Designing a minibinder against a Pseudomonas TolC family protein

The starting design is a 78-residue minibinder that lays its second and third helices against a mostly helical surface of a TolC family protein from Pseudomonas. All structures and outcomes here come from a structure prediction model, so the effects on binding are plausible estimates and have not been measured.

The target sequence, which may be one domain of the protein: MRRCRMRMGTAAAEAALASYEQEGLLPLEESANAFSDYGKRQERLVSLVRQSEASRAAAQQAAIRYREGTTDFLVLLDAEREQLSAEDAQAQAEVELYRGIVAIYRSLGGGWQPSA

The starting binder sequence: DKKEFLKLLFELIDILAGRKGRVSRREYLEVLEKLYEAIKKNPKYYKVVANAYDKARKEGKENAEKIKKEAIKLLEKI

Predicted starting complex, target first:
Amino acid sequence: MRRCRMRMGTAAAEAALASYEQEGLLPLEESANAFSDYGKRQERLVSLVRQSEASRAAAQQAAIRYREGTTDFLVLLDAEREQLSAEDAQAQAEVELYRGIVAIYRSLGGGWQPSA
Amino acid sequence: DKKEFLKLLFELIDILAGRKGRVSRREYLEVLEKLYEAIKKNPKYYKVVANAYDKARKEGKENAEKIKKEAIKLLEKI
Repeated sequence: MRRCRMRMGTAAAEAALASYEQEGLLPLEESANAFSDYGKRQERLVSLVRQSEASRAAAQQAAIRYREGTTDFLVLLDAEREQLSAEDAQAQAEVELYRGIVAIYRSLGGGWQPSA
Repeated sequence: DKKEFLKLLFELIDILAGRKGRVSRREYLEVLEKLYEAIKKNPKYYKVVANAYDKARKEGKENAEKIKKEAIKLLEKI
């Protein structure tokens, strides 16, 4: 399930490559670089999703310990700041993954736009 | 200064009590960072911020103005 929300982007990229190869066209160097970059962006997003989940869990634990009196307020603030920073990094990585899909499409000579 | 600190503190209270609609992660992070720096400069602010945080989390938007008034009183003592 961890790849469910990214399945359409990955599937679209794989389908575009398969269609290109089926028509007897070899990937150009530009297209090969776009697919490689997309894969790196996927790996980065997966890593940042895991980091966000871990930092969210850590912040929840810090809040519990703070209410119990076993940690101080600044430790709680640090945990919340880390959670917010990790979630922001994940959101940025989601945008970069989407831009990677556009780059693949353009490298195959398409005029596709992800939005109006 | 105390006026800038109070503005930040009121913003924290409004965010945590739910008085603001949608607050971006970046907006909340900026408030937390600025309050953290304020506590570093004036450690006496620690108690004021922690008290406001606790009450805003627990008491909801109906009590936000009460929490702000209590914060002003606490700030005047220090």

Helix 2 of the binder runs along a target helix. At one end, its Arg25 and Arg26 meet the target's acidic Glu87 and Asp88. In the middle, its Tyr28, Leu29, Leu32 and Glu33 cover target Glu80, Arg81 and Leu84, and farther along its Tyr36 and Ile39 reach target Leu74. Binder helix 3 surrounds target Phe73 with Tyr46, Val49, Ala50 and Tyr53, while its Asp54 hydrogen bonds to target Tyr66 and its Arg57 forms a salt bridge with target Glu80.

Each trial makes one edit to the best binder so far, called the working design, and is compared with it.

1. A50E, in helix 3, is predicted to boost binding greatly. The original alanine touches only target Phe73. Glutamate keeps that contact and also reaches target Tyr66, packing against it and forming a hydrogen bond, while binder Tyr53 gains a contact with target Leu77. The longer side chain probably helps by offering its methylene groups to the aromatic rings and its carboxylate to the tyrosine hydroxyl. A50E enters the working design.

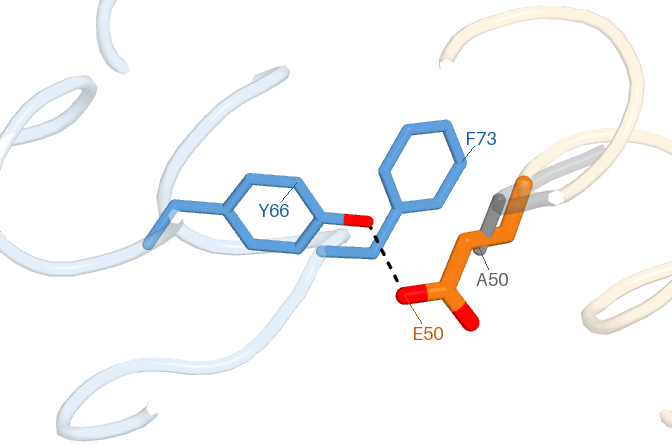
A50E beside target Tyr66 and Phe73, with the old side chain in gray, the new one in orange and target residues in blue. Here and below, any dashes link polar atoms that lie close in one sampled model; the text goes by what most predictions agree on, which may be fewer bonds.

2. Y28R, in helix 2, comes out far behind in the prediction. Tyrosine lies against target Leu84 and hydrogen bonds to target Glu80, but with arginine the binder can no longer be placed reliably. Although arginine could in principle pair with that glutamate, its flexible, charged chain is probably a poor substitute for a ring resting on leucine. Tyr28 stays.

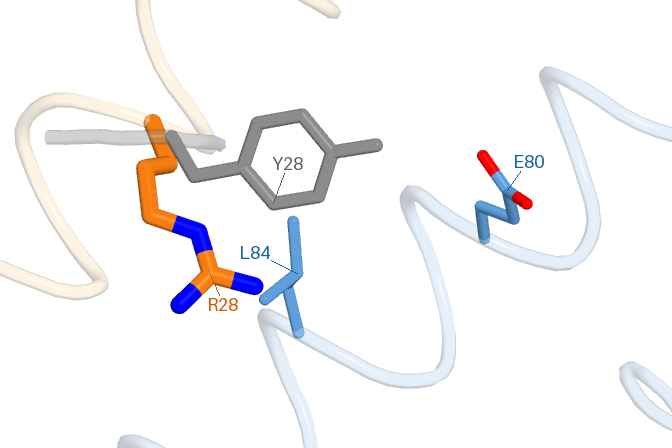
Y28R with target Glu80 and Leu84.

3. Y36L, also in helix 2, is predicted to be harmless but to bring no gain. Tyrosine touches target Leu74, Leu77, Asp78 and Arg81. Leucine retains only Leu77 and Arg81 of these, and binder Leu32 loses its contact with target Arg81. A smaller hydrophobic residue seems sufficient here, so the ring's extra reach may count for little. The working design keeps Tyr36.

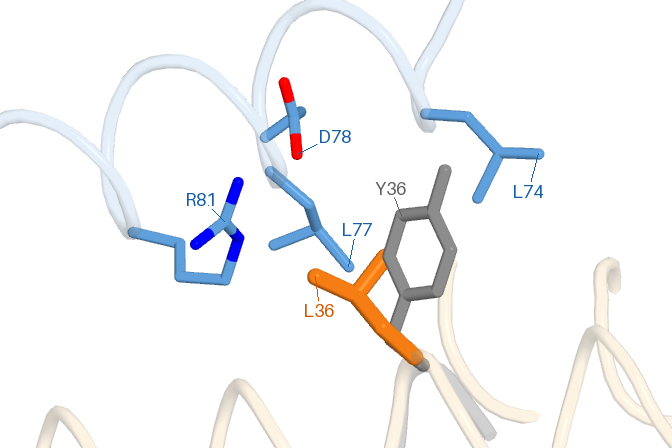
Y36L among target Leu74, Leu77, Asp78 and Arg81.

4. Y53E, in helix 3, is predicted to diminish binding sharply. The tyrosine packs against target Phe73, Leu76 and Leu77 and hydrogen bonds to target Glu80, whereas the variant has no dependable bound arrangement. The likely cause is twofold: a hydrophobic patch loses its covering ring, and a negative charge arrives next to an acidic residue. The edit is dropped.

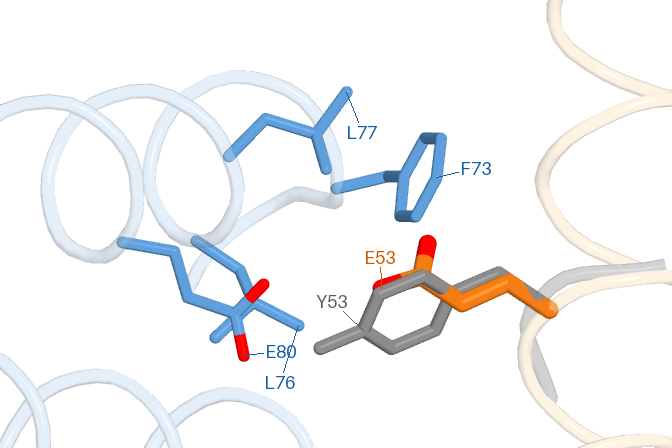
Y53E laid onto the earlier design's pose, with target Phe73, Leu76, Leu77 and Glu80.

5. L29A, in helix 2, comes out ahead in the prediction. Leucine touches target Arg81, Leu84 and Ser85, and alanine keeps only Leu84. Binder Arg25 gains a contact with target Asp88, but binder Tyr28 loses its hydrogen bond to target Glu80, and binder Tyr36 loses its packing against target Leu77 and Arg81. The smaller residue may let the helix settle differently, though the contacts alone do not explain the gain. L29A joins A50E in the working design.

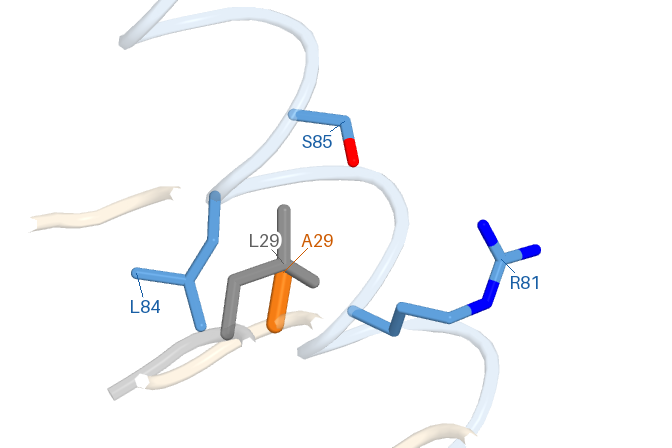
L29A facing target Arg81, Leu84 and Ser85.

6. K40F, in helix 2, is predicted to be harmful. Neither lysine nor phenylalanine makes a lasting contact with the target, so the interface offers no direct explanation. One possibility is that the edit replaces a well-solvated charge with a hydrophobic ring that has no partner. Lys40 is retained.

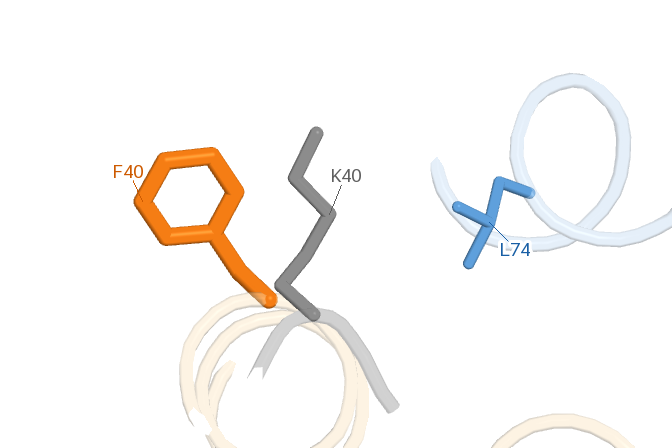
K40F and the nearby target Leu74.

7. With L32D, in the middle of helix 2, the design comes out far behind in the prediction. Leucine rests against target Glu80 and Arg81, and aspartate leaves the binder's position uncertain. Charged side chains have nonpolar stems against which leucine can pack. Aspartate probably gives up that packing and is repelled by target Glu80 as well. The edit is discarded.

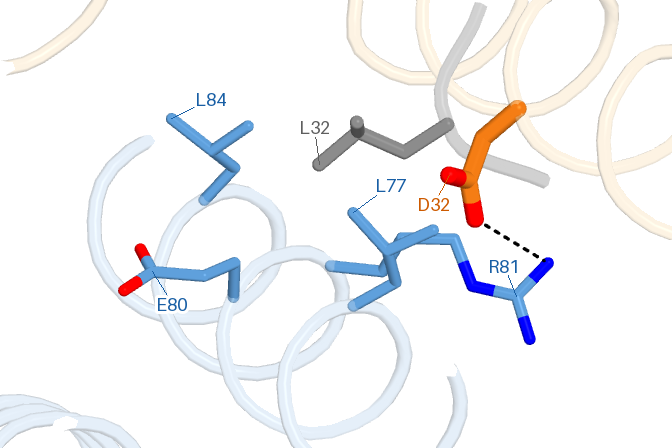
L32D with target Leu77, Glu80, Arg81 and Leu84.

8. L32Y, at the same position, comes out about level in the prediction. Tyrosine keeps leucine's contacts, extends to target Leu77 and Leu84, and hydrogen bonds to target Glu80. Elsewhere, binder Arg26 gains packing against target Asp88, and binder Tyr36 picks up target Leu77 as binder Tyr53 loses it. The site appears to accept a large uncharged residue, but the added contacts bring no net advantage. Leu32 remains.

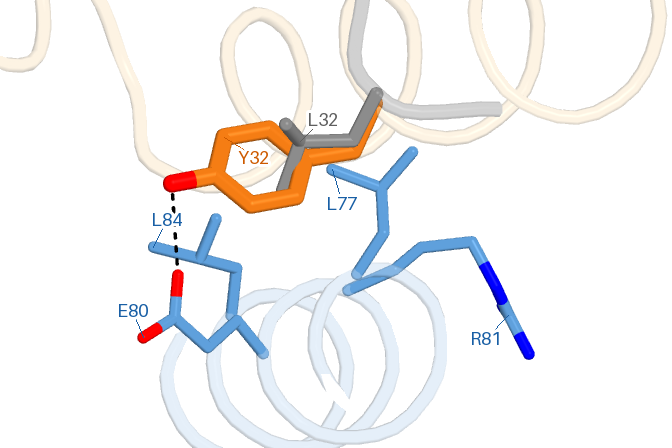
L32Y among target Leu77, Glu80, Arg81 and Leu84.

9. I39A, toward the end of helix 2, is predicted to be very harmful. Isoleucine packs against target Leu74, and once it is cut back to alanine the model finds no convincing placement for the binder. This modest-looking hydrophobic contact may anchor the end of the helix, and the isoleucine may also support the binder's own fold. Ile39 stays.

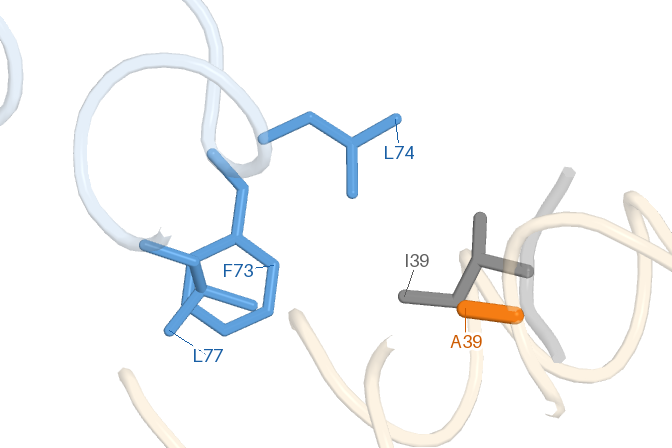
I39A near target Phe73, Leu74 and Leu77.

10. R26T, early in helix 2, is predicted to diminish binding. Arginine forms a salt bridge with target Asp88, and threonine replaces it with a hydrogen bond to the same residue. A neutral hydroxyl probably recovers only part of the attraction that a positive charge provides. The working design keeps Arg26.

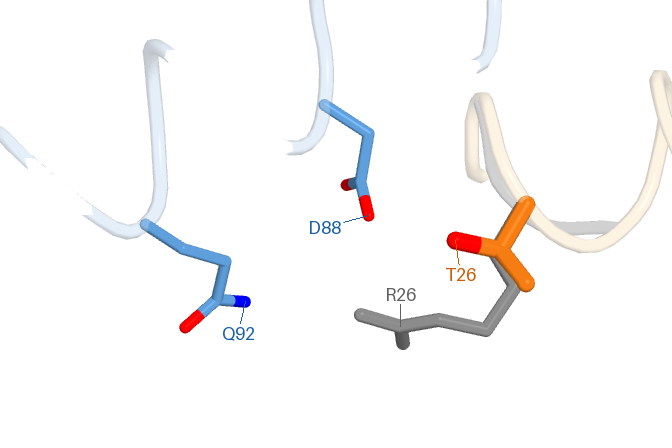
R26T with target Asp88 and Gln92.

11. D54E, in helix 3, leaves predicted binding about the same. Aspartate and glutamate both pack against target Tyr66 and hydrogen bond to it. There seems to be room for the additional methylene group, which preserves the interaction without adding a new one. The edit is not carried forward.

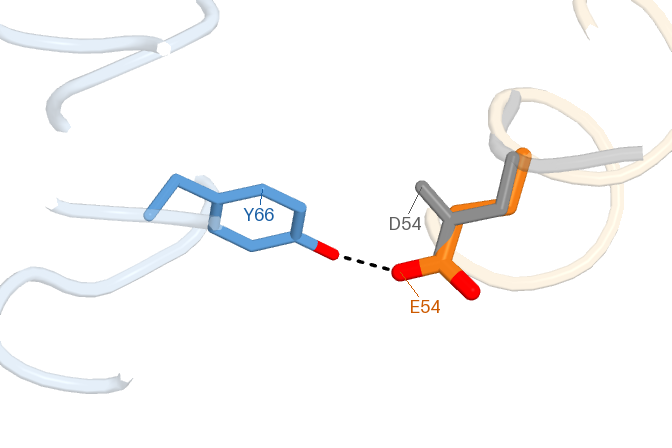
D54E beside target Tyr66.

12. Y53H, in helix 3, comes out behind in the prediction. Histidine preserves tyrosine's contact with target Phe73 and its hydrogen bond to target Glu80, but loses the packing against target Leu76, Leu77 and Glu80. Together with trial 4, this suggests that the broad aromatic surface matters and that a smaller, more polar ring supplies only part of it. Tyr53 is retained.

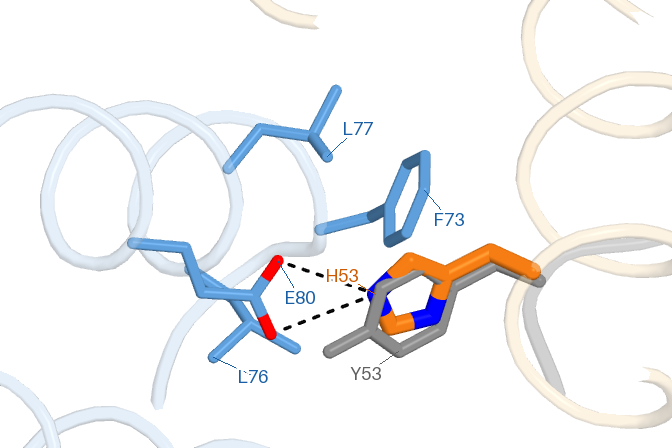
Y53H with target Phe73, Leu76, Leu77 and Glu80.

13. R26Q, in helix 2, is predicted to diminish binding greatly. The salt bridge to target Asp88 disappears, and glutamine finds no stable partner on the target. Binder Tyr28 regains its hydrogen bond to target Glu80, which evidently does not compensate. The order of arginine, threonine and glutamine fits a progressively weaker hold on target Asp88, from salt bridge to hydrogen bond to nothing. Arg26 stays.

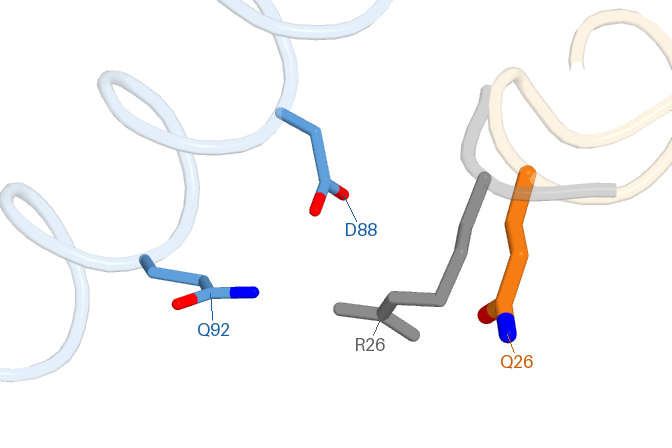
R26Q near target Asp88 and Gln92.

14. L32E, in helix 2, is predicted to be very harmful. Where leucine packs against target Glu80 and Arg81, glutamate yields no trustworthy model of the complex. Since both acidic residues fare badly here and the bulkier tyrosine is tolerated, the difficulty is probably negative charge beside target Glu80 more than size. The working design is unchanged.

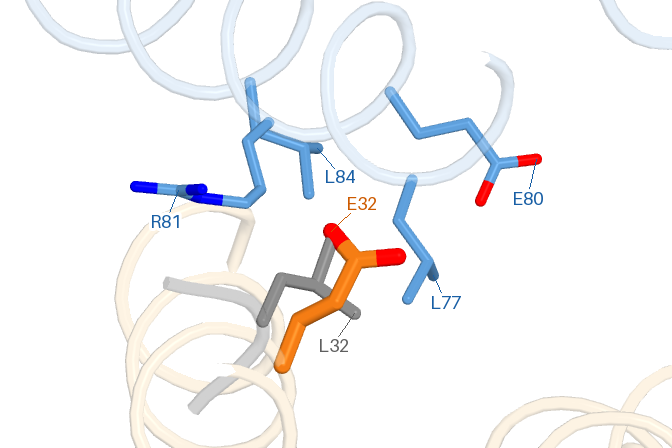
L32E facing target Leu77, Glu80, Arg81 and Leu84.

15. G21P, in the loop before helix 2, is predicted to be helpful. Neither residue is in sustained contact with the target, so contacts do not account for the result. Glycine allows the backbone great freedom and proline restricts it, which may steady the loop and the start of the binding helix. G21P is added to the working design alongside L29A and A50E.

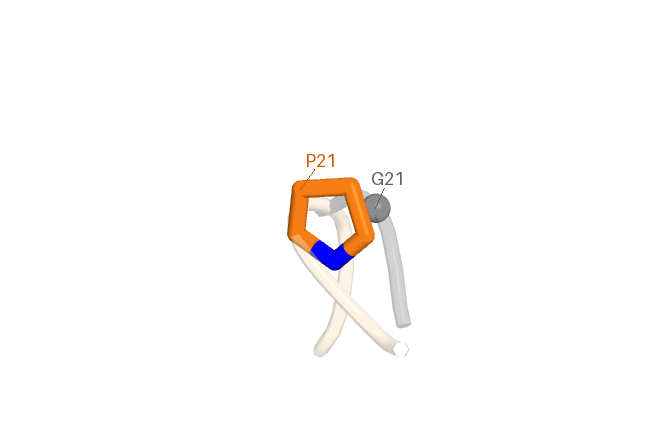
G21P in the binder loop, with no target residue close enough to be drawn.

16. For D54N, in helix 3, the prediction is essentially unchanged. Asparagine keeps the hydrogen bond to target Tyr66, although aspartate's packing against that residue is lost. With trial 11, this suggests that a hydrogen-bonding group is enough here and that negative charge is optional. Asp54 remains.

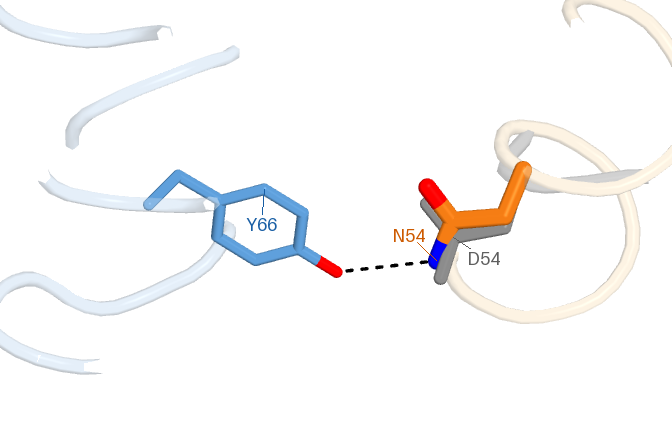
D54N next to target Tyr66.

17. E33D, in helix 2, comes out behind in the prediction. Glutamate packs against target Arg81, and aspartate keeps that contact while adding a salt bridge to it, so the contacts do not explain the loss. Aspartate is generally less favorable in a helix than glutamate, and that cost may outweigh the new pairing. Glu33 is kept.

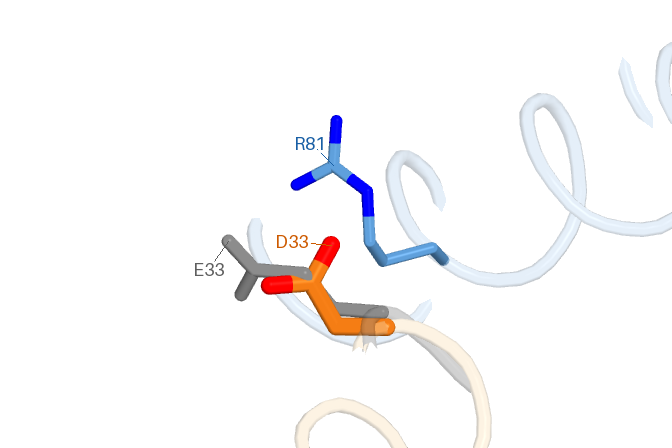
E33D beside target Arg81.

18. R25V, near the start of helix 2, is predicted to diminish binding. Like arginine, valine touches target Leu84, Glu87 and Asp88, but it cannot form arginine's salt bridge with target Glu87. Binder Arg26 gains packing against target Asp88, yet packing alone seems unable to replace a positive charge at this acidic patch. The edit is set aside.

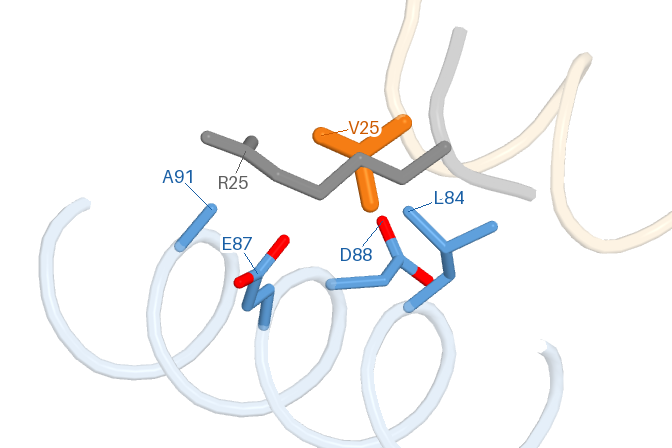
R25V with target Leu84, Glu87, Asp88 and Ala91.

The best design overall is G21P/L29A/A50E. It comes out far ahead of the starting design in the prediction, and its interface is modelled with confidence.

The final binder sequence: DKKEFLKLLFELIDILAGRKPRVSRREYAEVLEKLYEAIKKNPKYYKVVENAYDKARKEGKENAEKIKKEAIKLLEKI

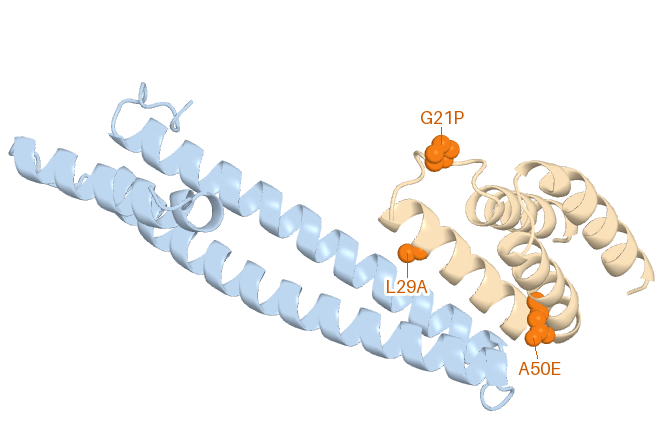
The whole final complex, with the target in pale blue, the binder in pale orange and the side chains changed by G21P/L29A/A50E as orange spheres.

The predictions favor a binder that covers the target's hydrophobic patch of Phe73, Leu74, Leu76 and Leu77. On the binder, this calls for a large aromatic residue at position 53 and a substantial hydrophobic one at 39, with Tyr46 and Val49 adding contacts that no trial tests. Along helix 2, the predictions favor tyrosine at 28 and a small residue at 29, both against target Leu84. Either leucine or tyrosine serves at binder positions 32 and 36.

Around this core, the favored polar residues match specific partners. Binder Glu50, the source of the largest predicted gain, hydrogen bonds to target Tyr66, as does aspartate, glutamate or asparagine at binder position 54. Binder Arg25 and Arg26 pair with target Glu87 and Asp88, and the untested binder Arg57 pairs with target Glu80. Away from the interface, proline is preferred to glycine at binder position 21.

The predictions argue against acidic residues at binder positions 32 and 53, arginine at 28, smaller side chains at 39 or 53, and loss of the positive charge at 25 or 26. Aspartate at 33 and phenylalanine at 40 are also disfavored, for reasons the contacts leave open.